# An antibody Fv against a Saprolegniaceae arsenate reductase

The binder covered a mixed surface on arsenate reductase from Saprolegniaceae: a largely hydrophobic helical patch under the heavy chain, and a more polar region, rich in basic residues, under the light chain. All structures and binding effects described here were computed, and none was measured.

Target sequence: MPATLYQNPLCNKCCTAKAMLLKYNEERPDESKLDYQVFEYLHVSWTREMLEDILAKIVPGEKSPSPLVMMRKIESEFTDLGLDKLDPVADRLRLLDAMIAHPILIERPIFIVDDKAVVARPADRIFELLS

Starting design: VH: EVKLHQSGAELVNPGASVKISCKAPGYTLKGRLLEWVKQRPGHGLEWIGEIALYLGLINYNEKFKDKATFTADTSSNTAYMQLSSLTSDDSAVYYCAKLDSNYWGQGTTVTVSS VL: DIELTQSPSSMYASLGERVTITCKASQDVDDDLNWFQQKPGKSPKTLIYHLDSLVDGVPSRFSGSGSGQDYSLIISSLEFEDMGIYYCLQDKKYPFTFGGGTKLELK

The predicted pose of the binder on its target:
Amino acid sequence: MPATLYQNPLCNKCCTAKAMLLKYNEERPDESKLDYQVFEYLHVSWTREMLEDILAKIVPGEKSPSPLVMMRKIESEFTDLGLDKLDPVADRLRLLDAMIAHPILIERPIFIVDDKAVVARPADRIFELLS
Amino acid sequence: EVKLHQSGAELVNPGASVKISCKAPGYTLKGRLLEWVKQRPGHGLEWIGEIALYLGLINYNEKFKDKATFTADTSSNTAYMQLSSLTSDDSAVYYCAKLDSNYWGQGTTVTVSS
Amino acid sequence: DIELTQSPSSMYASLGERVTITCKASQDVDDDLNWFQQKPGKSPKTLIYHLDSLVDGVPSRFSGSGSGQDYSLIISSLEFEDMGIYYCLQDKKYPFTFGGGTKLELK
């Protein structure tokens, strides 16, 4: 299965993560190169199912990981929508729905390989998923 | 607390070169970003650059591109910074660090004699 | 290059006092603002990475906040061990740049 990088090409950490993937593959034989896809996260039609899948991969073994682990709290939307006042357990679905309605609220880059994912800040966290 | 181990202090002549080592016993830095930082006495901190260990991806501060050279040795889990053409302005303490963690070297004092 | 201006450059504070150190960036650095502490004679250590995330082992009395160009490090109740020099760093754009430092001394 191909790995996935959700990114914004204007974000420096996203550019660094992508450069690392290119260098990683340059030094590998063709049969062992990582197959990966790059998506601009602001243009993705997010769903609760997609977000729950990512959360489960970021925090494996946890039944209901907090949506906050993948959210950009610095964005004005976070405060303007009152998300800073929500209980991440009781209001979990509201946090997920906010990310669906406002993808800018999703932190980037996100790197996914098989059953694991990281928010790659700093960018070299992608190597937590590469062998 | 120091989790990276740097080579010892250097007293060197103007125009010489010095090579500072930084190793992480018991911790692999494979693929990780390692930062190099300069601190002169009574001055703040300056970012020299970073290296993605064992990938050959390097970002130098343009100010230091003709002064510093980063390398790494995979077999010993050791990163190096070489400083060339030393002048009195290069007298400083130099650190290696992983900025998102508590992994800072103890520093290497370089003194350029006159 | 993004310039970081720290305020104050030095200050005195009493044990138990709330301390606020500021860092002003010459341009927006989002949540790519980090804080370091350096005690006399020691190497720096990272307190906060990515705006407000405390590094493991850092006491909860430390917090970071801010957005855009204006950022703060807050010590909720000063302890003796908190004396030293505090630096901010932006890692949004190359080259990464540090603030000039804030020296915190016990009154």

Residues are numbered sequentially along each chain, without an antibody numbering scheme. Binder residues are marked heavy or light.

## The central contacts of both chains

The first mutant, heavy Arg32Val/Leu57Phe/Lys98Tyr, was a far poorer predicted binder than the starting design. Heavy Arg32 and Lys98 had formed salt bridges with target Asp124, while heavy Leu57 lay against target Ala19 and Met20. The mutant could not be placed reliably on the target, so its contacts were unknown, but removing both positive partners of Asp124 was a plausible cause.

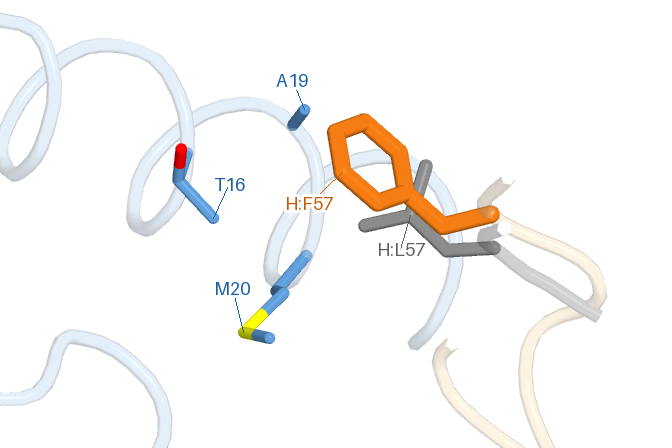
Heavy Leu57Phe near target Thr16, Ala19 and Met20, with the old side chain gray, the new one orange and target residues blue. Only one of the repeated predictions is pictured each time, with dashes for its possible hydrogen bonds; the description keeps to bonds found in a majority of the models.

Heavy Leu55Val with light Tyr94Phe gave a better predicted binder and became the best design so far. Heavy Leu55 had rested on target Met20 and Phe127; valine kept Phe127 and met Lys23 and Tyr24. Light Phe94 still lay against target Asn12, although the tyrosine's hydrogen bond to target Thr16 disappeared, as did light Lys92's backbone bond to Asn12. The compact valine may have fitted the helical patch better, but neither substitution was tested alone.

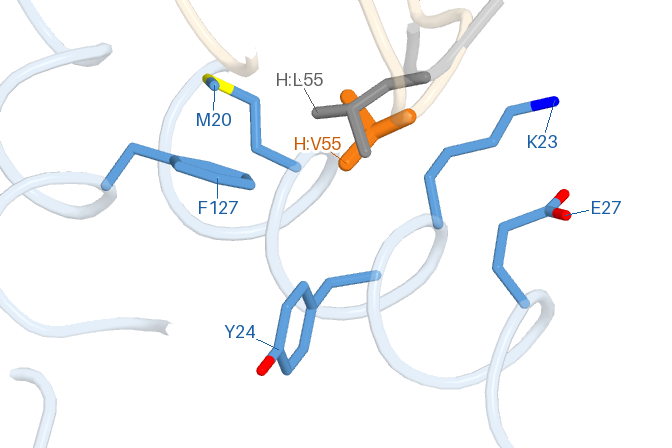
Heavy Leu55Val among target Met20, Lys23, Tyr24, Glu27 and Phe127.

Light Asp30Ser/Phe96Leu made a poorer predicted binder than the best design so far. Serine reduced a salt bridge with target Arg72 to a hydrogen bond and left target Ile74. Light Leu96 lost the ring's faint contact with target Asn12, and heavy Leu33 came away from target Met20. Either substitution could have loosened the fit.

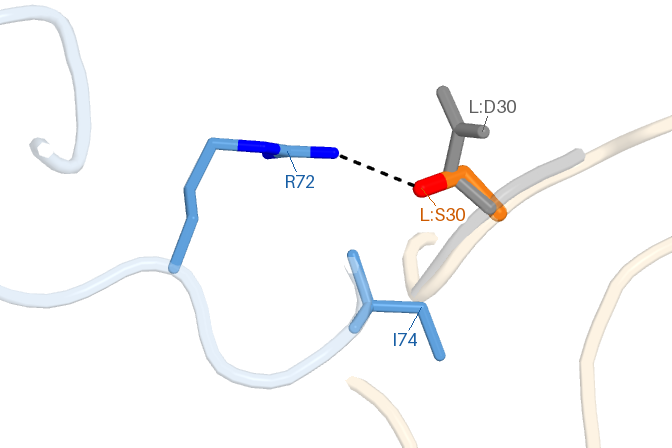
Light Asp30Ser beside target Arg72 and Ile74.

Heavy Gly31Ser/Asp100Leu with light Phe94Leu was also a poorer predicted binder. Heavy Ser31 gained contact with target Phe127, and light Leu94 stayed on target Asn12. However, heavy Leu100 only grazed target Pro122, where the aspartate had sat closely. Light Tyr49 also left Pro122, and light Asp31 lost its salt bridge with target Arg72, losses that may have outweighed the gains.

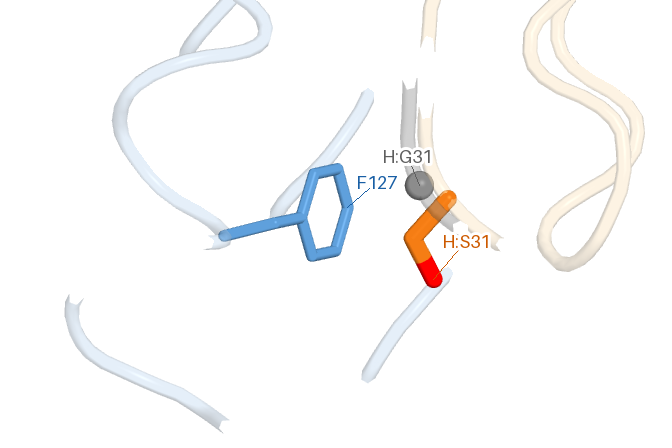
Heavy Gly31Ser beside target Phe127.

Light Asp31Phe/Tyr49Ile/Phe94Thr produced a far poorer predicted binder, with no dependable bound arrangement. The original residues had paired with target Arg72 and rested on target Pro122 and Asn12, respectively. Removing a charge and two aromatic rings probably disturbed too much of the light chain's footing.

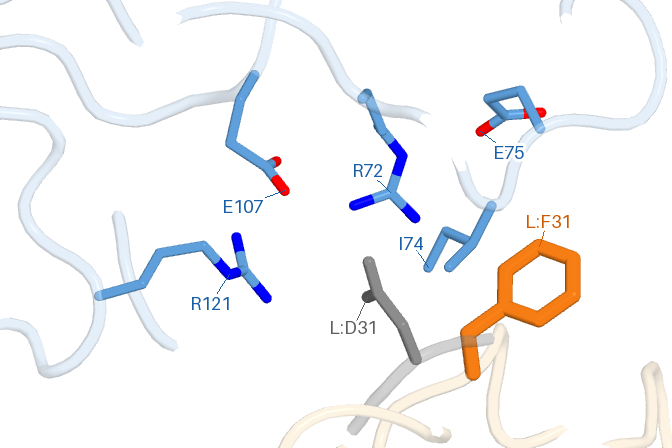
Light Asp31Phe near target Arg72, Ile74, Glu75, Glu107 and Arg121.

With heavy Lys30Tyr and light Phe94Ile, the design became a poorer predicted binder. The tyrosine settled against target Phe127, which the lysine had only brushed. Light Ile94, though, scarcely reached target Asn12, and heavy Val55 lost target Tyr24. The added aromatic contact apparently did not compensate.

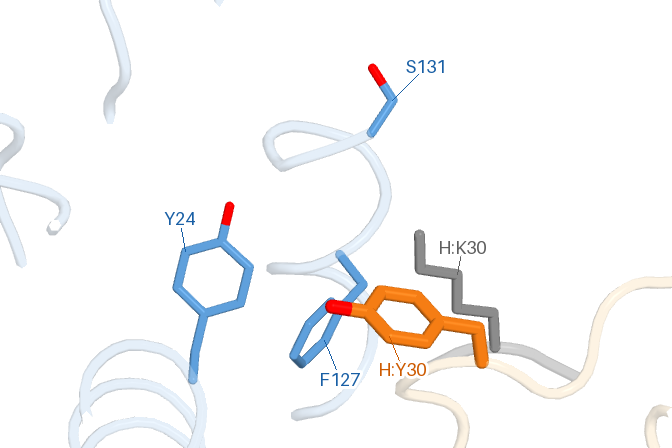
Heavy Lys30Tyr near target Tyr24, Phe127 and Ser131.

Heavy Ala52Pro/Gly56Ser was a far poorer predicted binder. Both positions had been marginal contacts; now the proline met target Met20 and the serine hydrogen-bonded to target Glu27. Elsewhere, heavy Arg32 lost its bond to the backbone of target Asp124, and light Asp31 parted from target Arg72. Adding proline and removing glycine both restrict a backbone, so the CDR-H2 loop may have been strained.

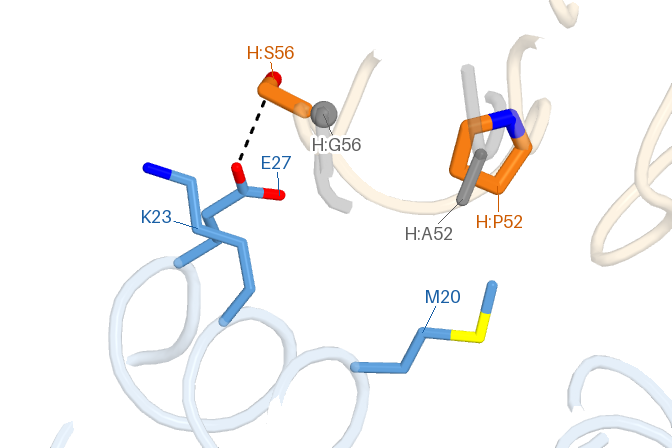
Heavy Ala52Pro and Gly56Ser near target Met20, Lys23 and Glu27.

Light Leu51Pro/Asp91Leu likewise yielded a far poorer predicted binder. The proline moved closer to target Ile74, but light Asp91 had held target Lys13 through a salt bridge and a backbone hydrogen bond, and leucine kept neither. Light Tyr49 also lost target Pro122. Taking an acidic partner from Lys13 was a likely cost, though the proline may have contributed.

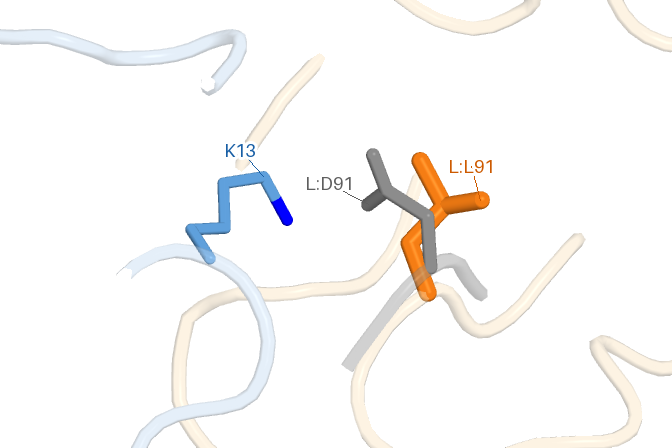
Light Asp91Leu beside target Lys13.

Heavy Gly31Ser/Lys98Tyr with light Phe94Tyr was a far poorer predicted binder and had no reliable placement. Heavy Gly31 had made little contact, and tyrosine at light 94 had been accommodated in the starting design. Suspicion therefore fell on heavy Lys98Tyr, which, as in the first mutant, removed a salt bridge to target Asp124.

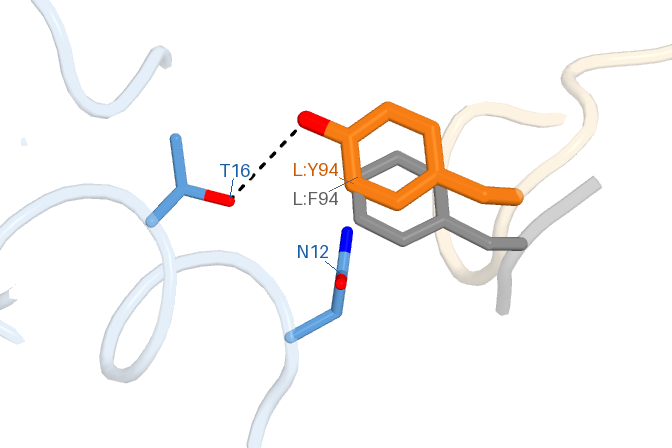
Light Phe94Tyr near target Asn12 and Thr16.

## The rim around target Phe127

Heavy Gly31Lys/Tyr54Arg was a better predicted binder and was carried forward. Heavy Lys31 reached target Phe127, which glycine had hardly touched. Heavy Arg54 kept the tyrosine's contacts with target Tyr24 and Phe127 and added a hydrogen bond to the backbone of target Ser131, despite lying near the positive target Arg28. Heavy Val55 and Leu57 also gained contact with target Met20 and Lys23, respectively. Long basic side chains may suit this rim because their carbon stems can cover a ring while their tips remain in polar surroundings.

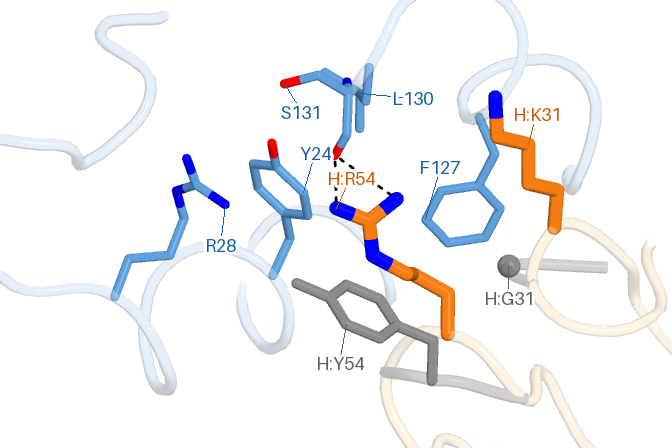
Heavy Gly31Lys and Tyr54Arg near target Tyr24, Arg28, Phe127, Leu130 and Ser131.

Heavy Arg54Lys with light Phe94Met/Phe96Ile gave a poorer predicted binder than this new best design. The lysine preserved arginine's favorable contacts, whereas light Met94 only skimmed target Asn12 and Thr16, and light Ile96 made no lasting contact. This pointed tentatively to the loss of the two rings.

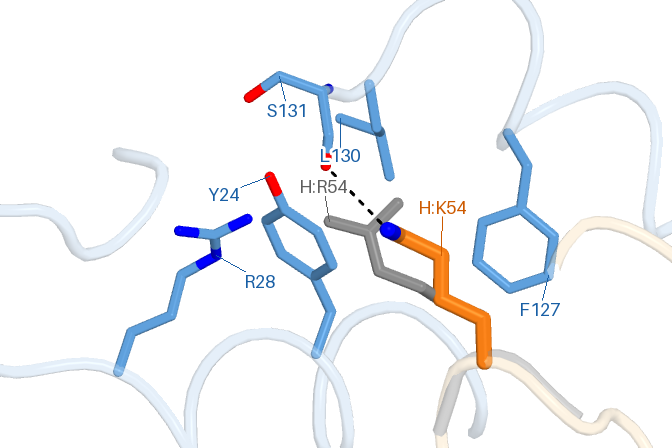
Heavy Arg54Lys near target Tyr24, Arg28, Phe127, Leu130 and Ser131.

## The basic loops and the helical patch

Heavy Asp100Ser with light Asp30Ser left predicted binding about the same and was not kept. Heavy Ser100 stayed against target Pro122. Light Ser30 again traded the salt bridge with target Arg72 for a hydrogen bond, while light Asp31 gained a salt bridge with target Arg121. This tolerance hinted that light Phe96Leu had been the earlier liability, although the backgrounds differed.

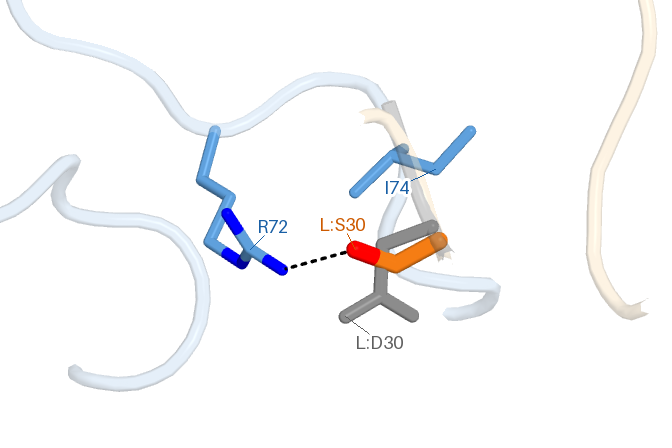
Light Asp30Ser next to target Arg72 and Ile74.

Heavy Lys31Arg/Arg54Glu with light Lys92Tyr made a far poorer predicted binder. Heavy Glu54 abandoned target Tyr24, Phe127 and Ser131 and lay loosely by target Glu27, another acid. Heavy Arg31 took over those contacts, but heavy Ala52, heavy Leu57 and light Asp31 lost target Met20, Lys23 and Arg72, respectively. Light position 92 remained peripheral. The charge reversal may have unsettled the wider interface.

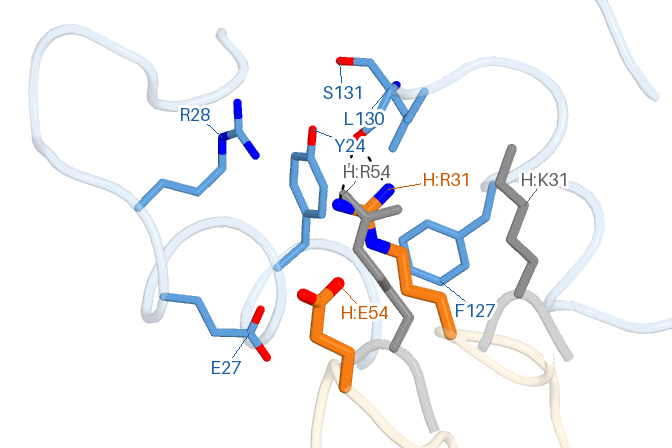
Heavy Lys31Arg and Arg54Glu near target Tyr24, Glu27, Arg28, Phe127, Leu130 and Ser131.

A better predicted binder came from heavy Arg32Ile/Ala52Ser/Asp100Ser, which became the best design so far. Heavy Arg32 had by then drifted to the margin of target Asp124, and isoleucine stayed there. Heavy Ser52 touched target Met20 more lightly than alanine had, and heavy Ser100 kept target Pro122. Heavy Arg54 no longer sat close to target Arg28, perhaps easing repulsion; otherwise, the contacts did not explain the gain.

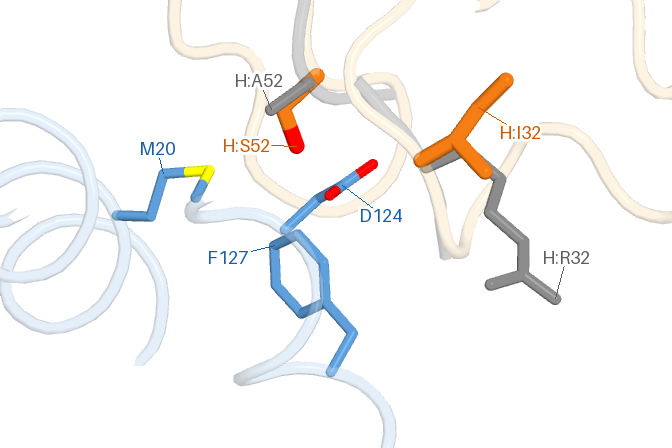
Heavy Arg32Ile and Ala52Ser near target Met20, Asp124 and Phe127.

Heavy Leu57Trp with light Asp31Met was a far poorer predicted binder. Tryptophan kept leucine's contacts with target Ala19, Met20 and Lys23 and added Thr16. Methionine stayed on target Ile74 and removed a negative charge near target Glu107, but gave up the salt bridge with target Arg72. That loss, the bulky ring or both may have been responsible.

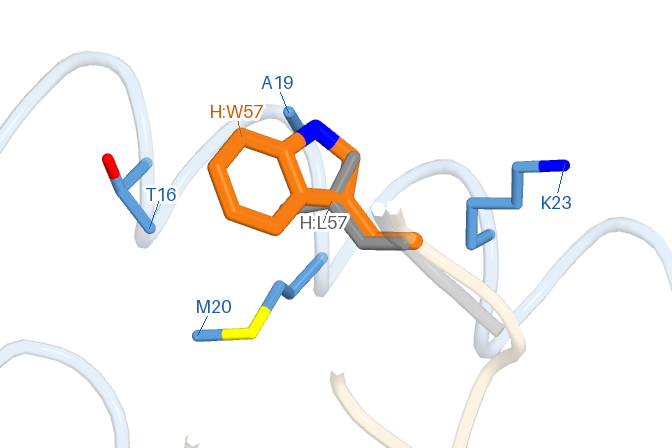
Heavy Leu57Trp against target Thr16, Ala19, Met20 and Lys23.

## The complete interface

The best design overall carried heavy Gly31Lys/Arg32Ile/Ala52Ser/Tyr54Arg/Leu55Val/Asp100Ser and light Tyr94Phe. It was a far better predicted binder than the starting design, with a confidently modelled interface.

Final design: VH: EVKLHQSGAELVNPGASVKISCKAPGYTLKKILLEWVKQRPGHGLEWIGEISLRVGLINYNEKFKDKATFTADTSSNTAYMQLSSLTSDDSAVYYCAKLSSNYWGQGTTVTVSS VL: DIELTQSPSSMYASLGERVTITCKASQDVDDDLNWFQQKPGKSPKTLIYHLDSLVDGVPSRFSGSGSGQDYSLIISSLEFEDMGIYYCLQDKKFPFTFGGGTKLELK

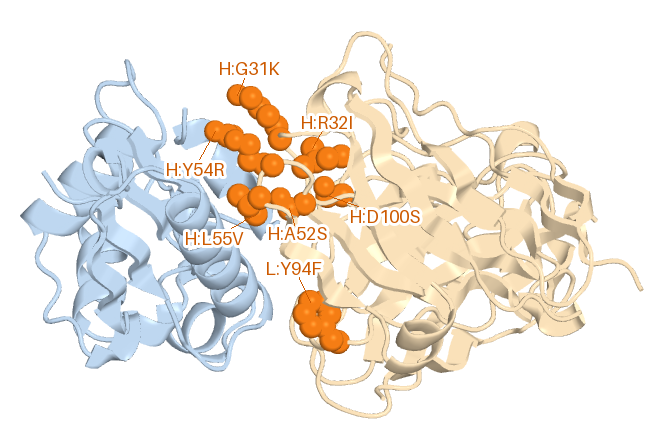
The final complex, with the target pale blue, the binder pale orange and side chains that differ from the start as orange spheres.

Because substitutions always came in groups, preferences at single positions remained inferences. On the helical patch, the predictions favored modest aliphatic side chains, heavy Leu33, Val55 and Leu57, around target Met20. At the rim they favored a long basic residue at heavy 54, covering target Phe127 and reaching the Ser131 backbone.

They also favored complementary charges: heavy Lys98 for target Asp124, light Asp32 and Asp91 for target Lys13, light Asp32 for target Arg121, and light Asp31 for target Arg72, with light Asp30 more dispensable. Target Pro122 suited light Tyr49 and a small polar residue at heavy 100, while target Asn12 suited phenylalanine at light 94, with light Phe96 retained nearby.

The predictions argued against replacing heavy Lys98, light Asp31 or light Asp91 with uncharged, bulkier residues, and against an acid at heavy 54, large rings at heavy 57 or new prolines at heavy 52 and light 51. Added contacts rarely helped when established ones were lost.